User: What chemical problem does this site on a SnoaL-like domain-containing protein from the Terrabacteria group pose for a nanobody?

Expert: It mixes greasy side chains with charged ones, so a binder must cover nonpolar surface without stranding charges away from water. All structures and binding outcomes here are predictions, with no affinity measurements behind them.

User: Here are the sequences, numbered sequentially rather than by an antibody scheme.

Target: MQEMTELKTVMTGFYDALSSGDEAFMDALICRHAGVLGIGTDPDEWWEGHATLRSKMKTQMAEMGGSVRIVGSDPRAYAEGSVGWVADRPRFRLDDGTESPIRLTATFHKEQDAWKLVQFHVSVGVPNEELIGKELTV

Starting nanobody: QVQLVQSGGGLVQAGGSLRLSCAASVRLISIIKIGWYRQAPGKQRELVADIESDGKTNYADSGKGRFTISRDNAKNTVYLQMNRLKPEDTAVYYCHAIRIFSPSRNAWGQGTQVTVSS

Here is the predicted structure of the unmutated complex.
């Protein structure tokens, strides 16, 4: 496997599209084949398929309204053949400067000359000791 | 859609204390910032206090030293303890939350009246 700087640029583009509401970029980025999946931070955020994911990302962009940005940190990107994967700890940044970090992994498939988003998963870090003995939801 | 249900307001004499509660329909860990705004008649809504996802608290000058914001993750509830209340604290207090990566980024509670008599 090899480091893939192009995927770091693709991830920056994903963050910028979410932040600016670039629906055309987002729609073109999302892979159209079966198996596309987005996993958000809320228990019910398990979005299967291109149509569902596109719709949910459109809603997310509208809710951010240009007042919330996602700022990349230090994305780590690798590829093997036509498959790529990225991990990053981006931050949500509000207009007042408040930031909240999240953890992200994403997978890509290279279709012709473009990397297409196949799956992403975002989470919020919680100390393990805060979860012991508690009922969890996914 | 996040629901924020408020309680704990009412009438109190100057110098007294009240504790406001705001219960969220989602886990607090999924909320980037949650806190309290207030609006007195004829005034603009203003920040009172908020707490960020990492526990950092922020206070407006009007309540600094008298008000304490806290949260109970197990109950998905945020509290505003208001001590040494003054008549100028009289207002409708609104709970407000901003969520991480959610279709419903902003949510407001229904409002609760706080009245401080002299």
């Amino acid at each position: 496997m090899q480091e893939m700087t192009e995927l770091k640029t693709v991830m920056t583009g994903f963050y910028d599209a979410l932040s600016s509401g670039d629906e055309a970029f987002m729609d073109a980025l999302i892979c159209r084949h079966a198996g596309v999946l987005g996993i958000g931070t809320d228990p019910d955020e398990w979005w299967e398929g291109h149509a569902t994911l596109r719709s949910k990302m459109k809603t997310q962009m509208a809710e951010m309204g240009g007042s919330v940005r996602i700022v990349g940190s230090d994305p780590r990107a690798y590829a093997e053949g036509s498959v790529g994967w990225v991990a990053d700890r981006p931050r949500f940044r509000l207009d007042d400067g408040t930031e909240s970090p999240i953890r992200l992994t994403a997978t890509f498939h290279k279709e012709q000359d473009a990397w297409k988003l196949v799956q992403f998963h975002v989470s919020v870090g919680v100390p393990n000791e805060e979860l012991i003995g508690k009922e969890l939801t996914v | 859609q996040v629901q924020l249900v408020q309680s704990g307001g009412g009438l109190v004499q100057a110098g007294g204390s009240l504790r406001l509660s705001c219960a969220a329909s989602v886990r607090l860990i999924s909320i980037i910032k949650i806190g309290w705004y207030r609006q007195a008649p004829g005034k603009q809504r203003e920040l009172v206090a908020d707490i960020e996802s990492d526990g950092k608290t922020n206070y407006a000058d009007s309540g600094k030293g008298r008000f304490t914001i806290s949260r109970d993750n197990a109950k998905n509830t945020v509290y505003l303890q208001m001590n040494r209340l003054k008549p100028e604290d009289t207002a409708v207090y609104y709970c407000h939350a901003i969520r991480i990566f959610s279709p419903s980024r902003n949510a407001w509670g229904q409002g609760t009246q706080v009245t401080v008599s002299s």

Would the binder's S104->R, in CDR3, weaken binding?

Expert: No, predicted binding is about the same. Serine and arginine alike only graze target E63, so the added charge finds no steady partner. The starting design remains the current lead.

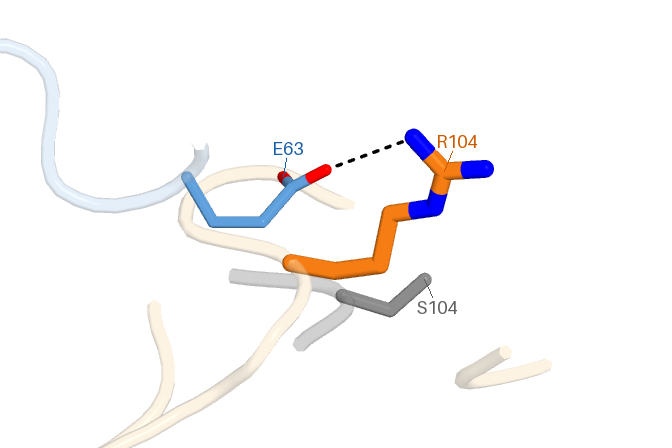
S104->R near target E63, with old side chains gray, new ones orange and target residues blue. Only one of the repeated predictions is pictured each time, with dashes for its possible hydrogen bonds; some don't hold up in repeat predictions, and the text doesn't count them.

User: How do I29->V in CDR1, D54->E in CDR2 and R105->K in CDR3 alter recognition?

Expert: Predicted recognition improves. Valine keeps isoleucine's contact with target V124 and V126. Where aspartate had no steady partner, the longer glutamate forms a salt bridge with target R91 and rests on P101. Lysine trades arginine's hydrogen bonds to target E63 and S67, and its V68 contact, for an E63 salt bridge. The credit cannot be divided, and all three enter the current lead.

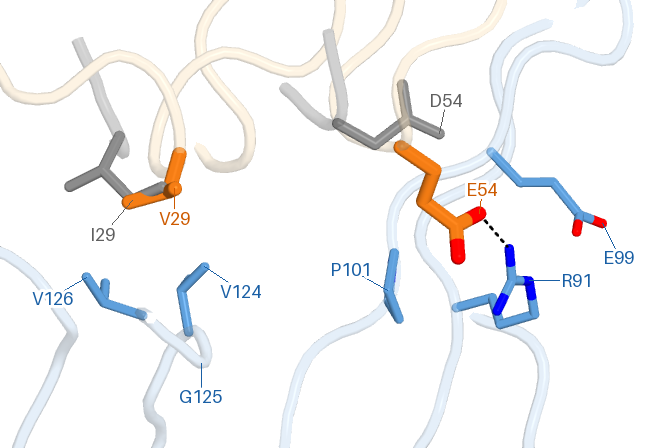
I29->V and D54->E with target R91, P101, V124 and V126.

User: Does P103->W in CDR3 strengthen, weaken or preserve binding?

Expert: It weakens it, by this estimate. Tryptophan keeps proline's contacts with target M64 and V68 and adds E63, but binder S104 loses a hydrogen bond to E63 and K105 loses its salt bridge. Proline's rigid ring may help position these neighbours.

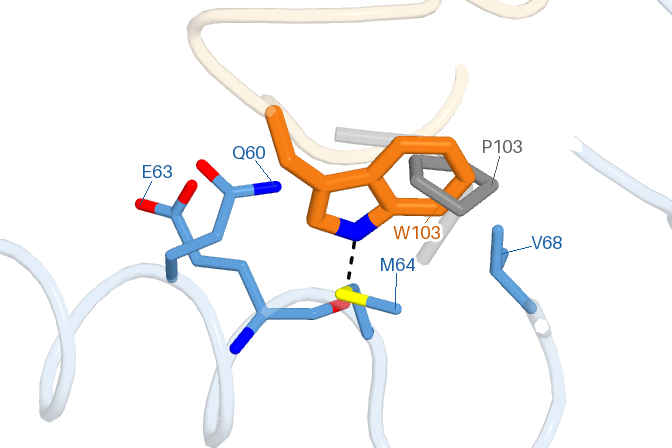
P103->W with target E63, M64 and V68, the old binder overlaid on the new pose.

User: Is S53->G in CDR2 a gain or a loss?

Expert: A predicted loss. Serine hydrogen-bonds to target S100, while glycine makes no steady contact. Binder E52 gains a hydrogen bond to target T98, but CDR3 loses contacts with target E63 and M64. The missing hydroxyl and a looser backbone could both contribute.

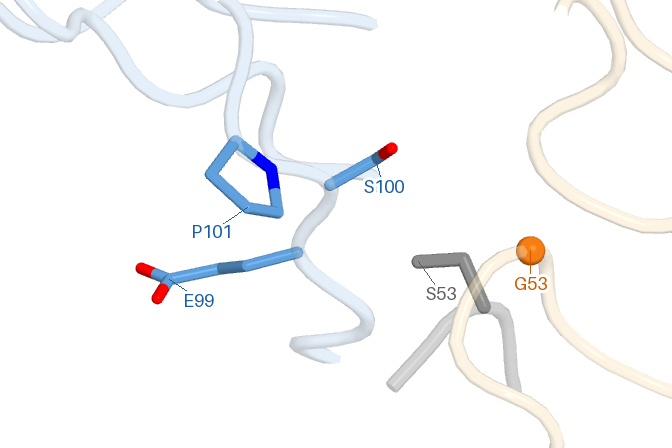
S53->G beside target E99, S100 and P101.

User: Would the mutant with V29->Y, S53->T and P103->A bind less well than the current lead?

Expert: Yes, it is expected to. Tyrosine leaves target V124 but touches V126 and P127 and hydrogen-bonds to E130. Threonine keeps the bond to target S100. Alanine gives up target M64 and V68 and merely brushes E63, a plausible cause that this mutant does not isolate.

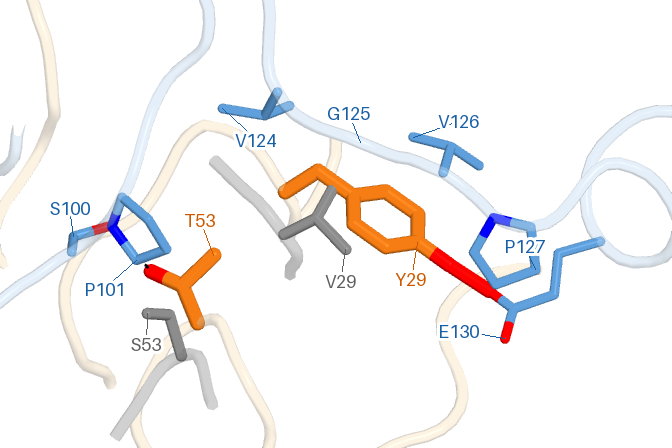
V29->Y and S53->T with target S100, V126, P127 and E130.

User: What do V29->M and, in CDR3, F101->I do to recognition?

Expert: It worsens in the prediction. Methionine keeps target V126 but loses V124. Phenylalanine lies against target T41, Q60, F92, I102 and V122, whereas isoleucine retains only T41, F92 and the backbone hydrogen bond to Q60. A smaller side chain probably underfills this space, though either substitution could be responsible.

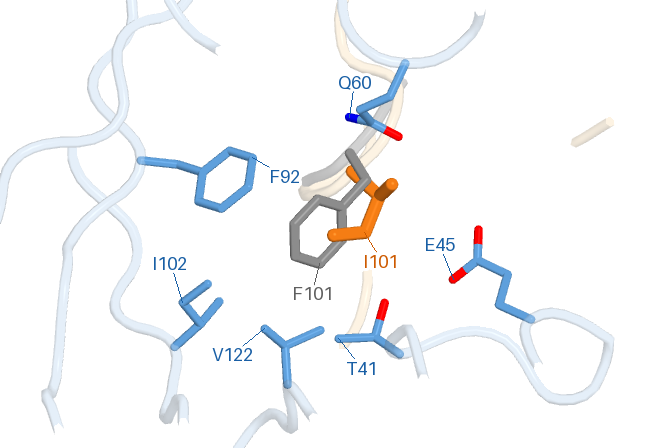
F101->I among target T41, Q60, F92, I102 and V122.

User: What is your estimate for E54->F?

Expert: Weaker predicted binding. Phenylalanine still rests on target P101 but cannot form the R91 salt bridge. The pose shifts, costing contacts with target V124, S100 and T41 while adding backbone hydrogen bonds to E63. Nonpolar contact seems a poor replacement for the charge pair.

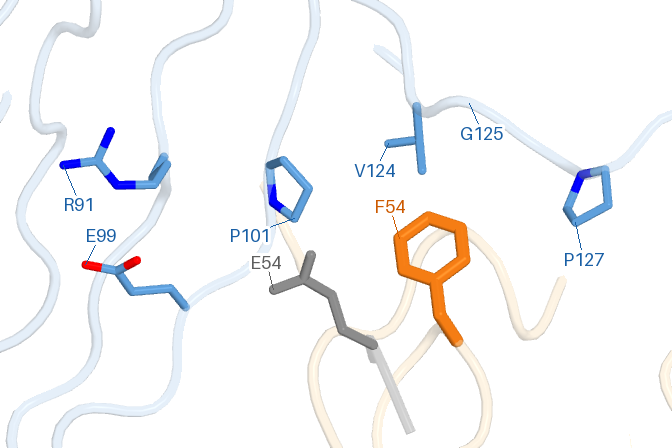
E54->F near target R91 and P101.

User: Are I32->K in CDR1 and R99->H in CDR3 a gain or a loss?

Expert: A large predicted loss, with no reliable binding pose. Isoleucine sat against target L94, T98 and S100, where lysine could bury a charge. Arginine paired with target D42, which the shorter, mostly neutral histidine is ill suited to do. Either change might account for the result.

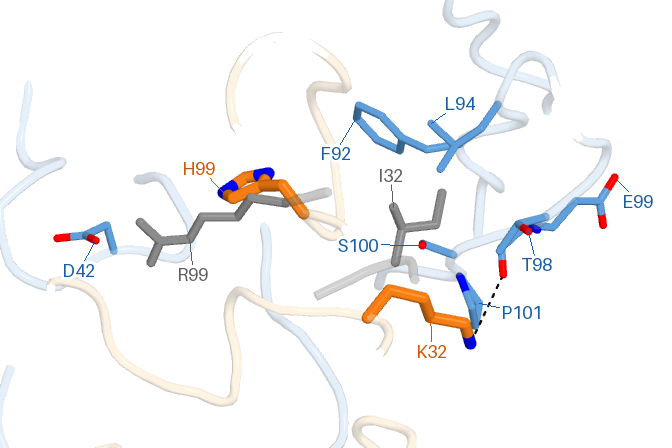
I32->K and R99->H with target D42, L94, T98 and S100.

User: Would E52->T and S53->T in CDR2, together with P103->Y, bind less well?

Expert: Yes, according to the prediction. Contacts from binder 52 to target T98 and from 53 to target S100 become marginal. Tyrosine leaves target M64 and V68, scarcely reaching E63, and binder K105 loses its salt bridge. This fits a role for proline, but the threonines may share the blame.

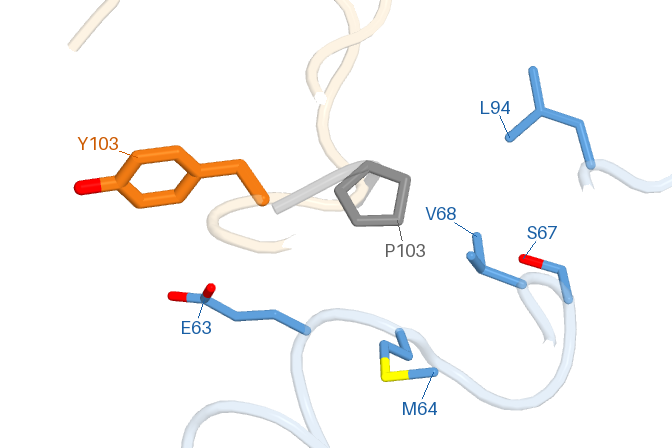
P103->Y near target E63, M64 and V68.

User: How does S104->E alter recognition?

Expert: Modelled recognition worsens. Serine hydrogen-bonds to the backbone of target E63. Glutamate keeps a backbone bond to that residue, pairs with target K56 and touches T59. Despite some gains elsewhere, binder F101 loses target T41 and its hydrogen bond to Q60, and binder E54 leaves target P101. The new salt bridge apparently does not repay this rearrangement.

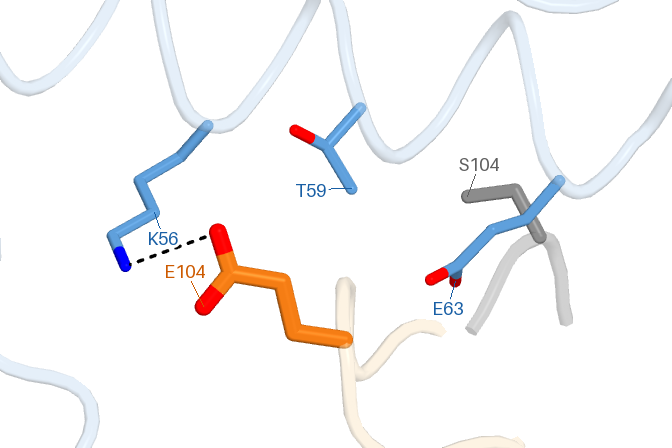
S104->E with target K56, T59 and E63, the old binder overlaid on the new pose.

User: Do R27->H and V29->S in CDR1 strengthen, weaken or preserve binding?

Expert: They preserve it, by this estimate. Arginine only skims target E130, L131 and L136, while histidine touches V126 and hydrogen-bonds to E130. Serine exchanges valine's nonpolar contacts for a hydrogen bond to the backbone of target G125. These trades may cancel, and the current lead stays.

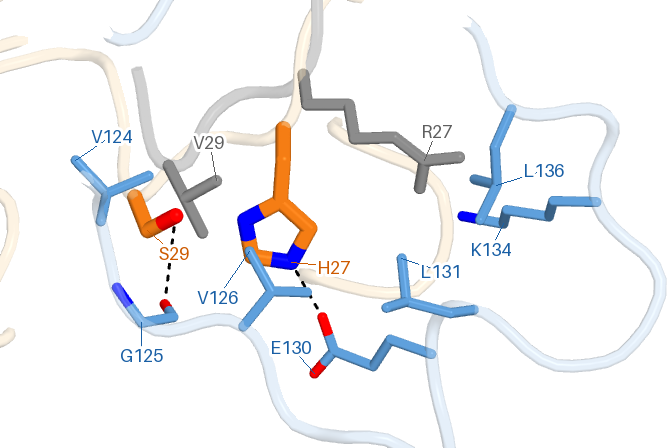
R27->H and V29->S with target V124, G125, V126 and E130.

User: Is V29->L with E54->W a gain or a loss?

Expert: A heavy computed loss, and no trustworthy pose emerges. Valine touched target V124 and V126, and glutamate paired with R91. Tryptophan, like phenylalanine earlier, cannot supply that charge, but leucine's part is unknown.

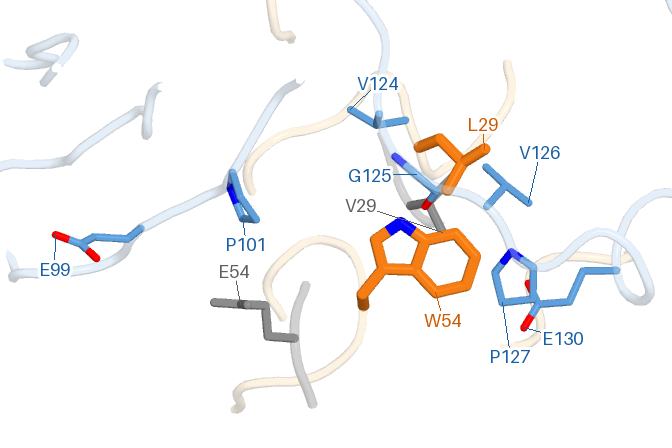
E54->W and V29->L near target P101, V124 and V126.

User: Would V29->Q with S102->R in CDR3 bind less well?

Expert: No, it is predicted to bind better. Glutamine gives up target V124, keeps V126 and hydrogen-bonds to E130. Where serine hardly met target E63, arginine lies against it, forms salt bridges with D42 and E45 and hydrogen-bonds to Q60. Matching this acidic patch plausibly helps, although neither substitution appears alone. Both join the current lead.

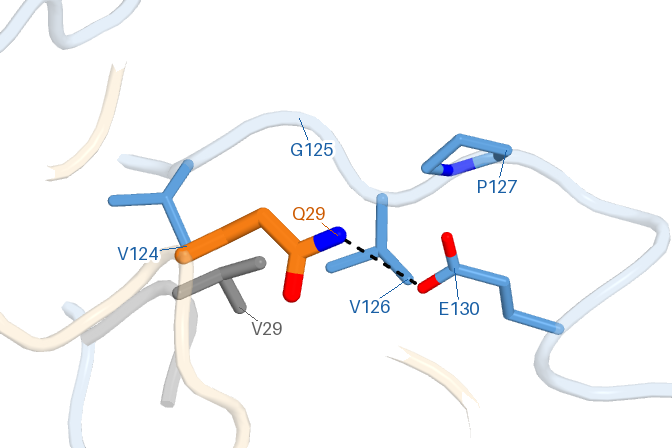
V29->Q with target V124, V126 and E130.

User: How does S104->R alter recognition in this background?

Expert: Predicted recognition improves, and this mutant becomes the current lead. Serine hydrogen-bonded to target E63; arginine lies along it and hydrogen-bonds to the backbone of A62. The same substitution made little difference in the starting design, so its value seems to depend on the intervening changes.

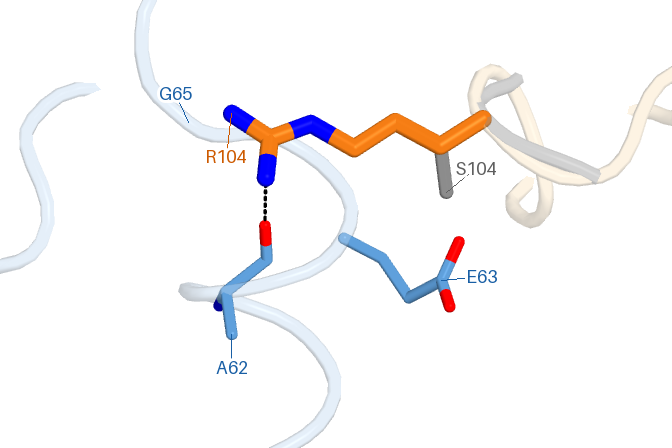
S104->R with target A62, E63 and G65.

User: What is your estimate for I100->S with F101->L in CDR3?

Expert: Much weaker predicted binding, without a dependable pose. Binder I100 covered target F92, S100 and I102, and binder F101 also pressed on F92 and I102, reaching V122. Shrinking both, and making one polar, probably empties the hydrophobic centre of the interface.

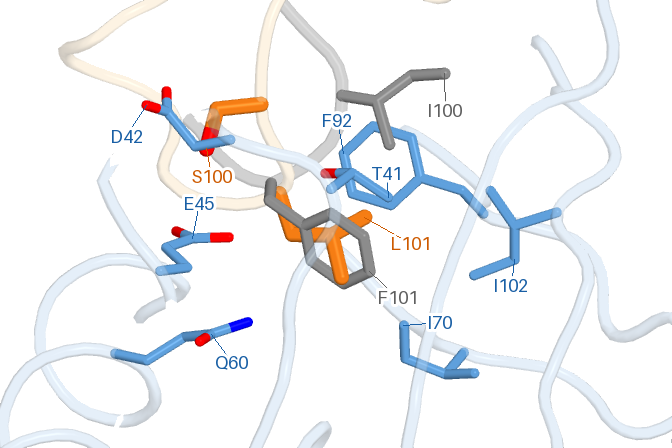
I100->S and F101->L with target T41, Q60, F92 and I102.

User: Which design is best overall?

Expert: The one carrying I29->Q, D54->E, S102->R, S104->R and R105->K. It is predicted to bind far better than the start, with a confidently modelled interface.

Final nanobody: QVQLVQSGGGLVQAGGSLRLSCAASVRLQSIIKIGWYRQAPGKQRELVADIESEGKTNYADSGKGRFTISRDNAKNTVYLQMNRLKPEDTAVYYCHAIRIFRPRKNAWGQGTQVTVSS

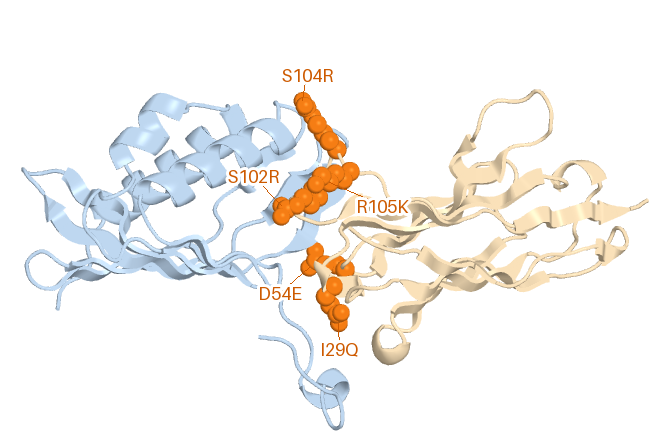
The final complex, with the target pale blue, the binder pale orange and side chains that differ from the start as orange spheres.

User: What does this target want from a binder?

Expert: The predictions favor a hydrophobic centre, with binder I32, I100 and aromatic F101 covering target F92, L94, I102 and V122. Around it they favor matched charges: binder E54 for target R91, K33 for D96, R99 for D42, and R102 for D42 and E45. Binder S53 offers a hydroxyl to target S100, P103 seems to shape CDR3, and R104 suits target A62 and E63 in the final background. Binder 29 can be polar, with glutamine reaching target E130.

They disfavor an aromatic at binder 54, glycine at 53, glutamate at 104 and replacing P103. Shrinking 100 and 101, or changing I32 and R99, also looks costly, though that evidence comes only from combined substitutions.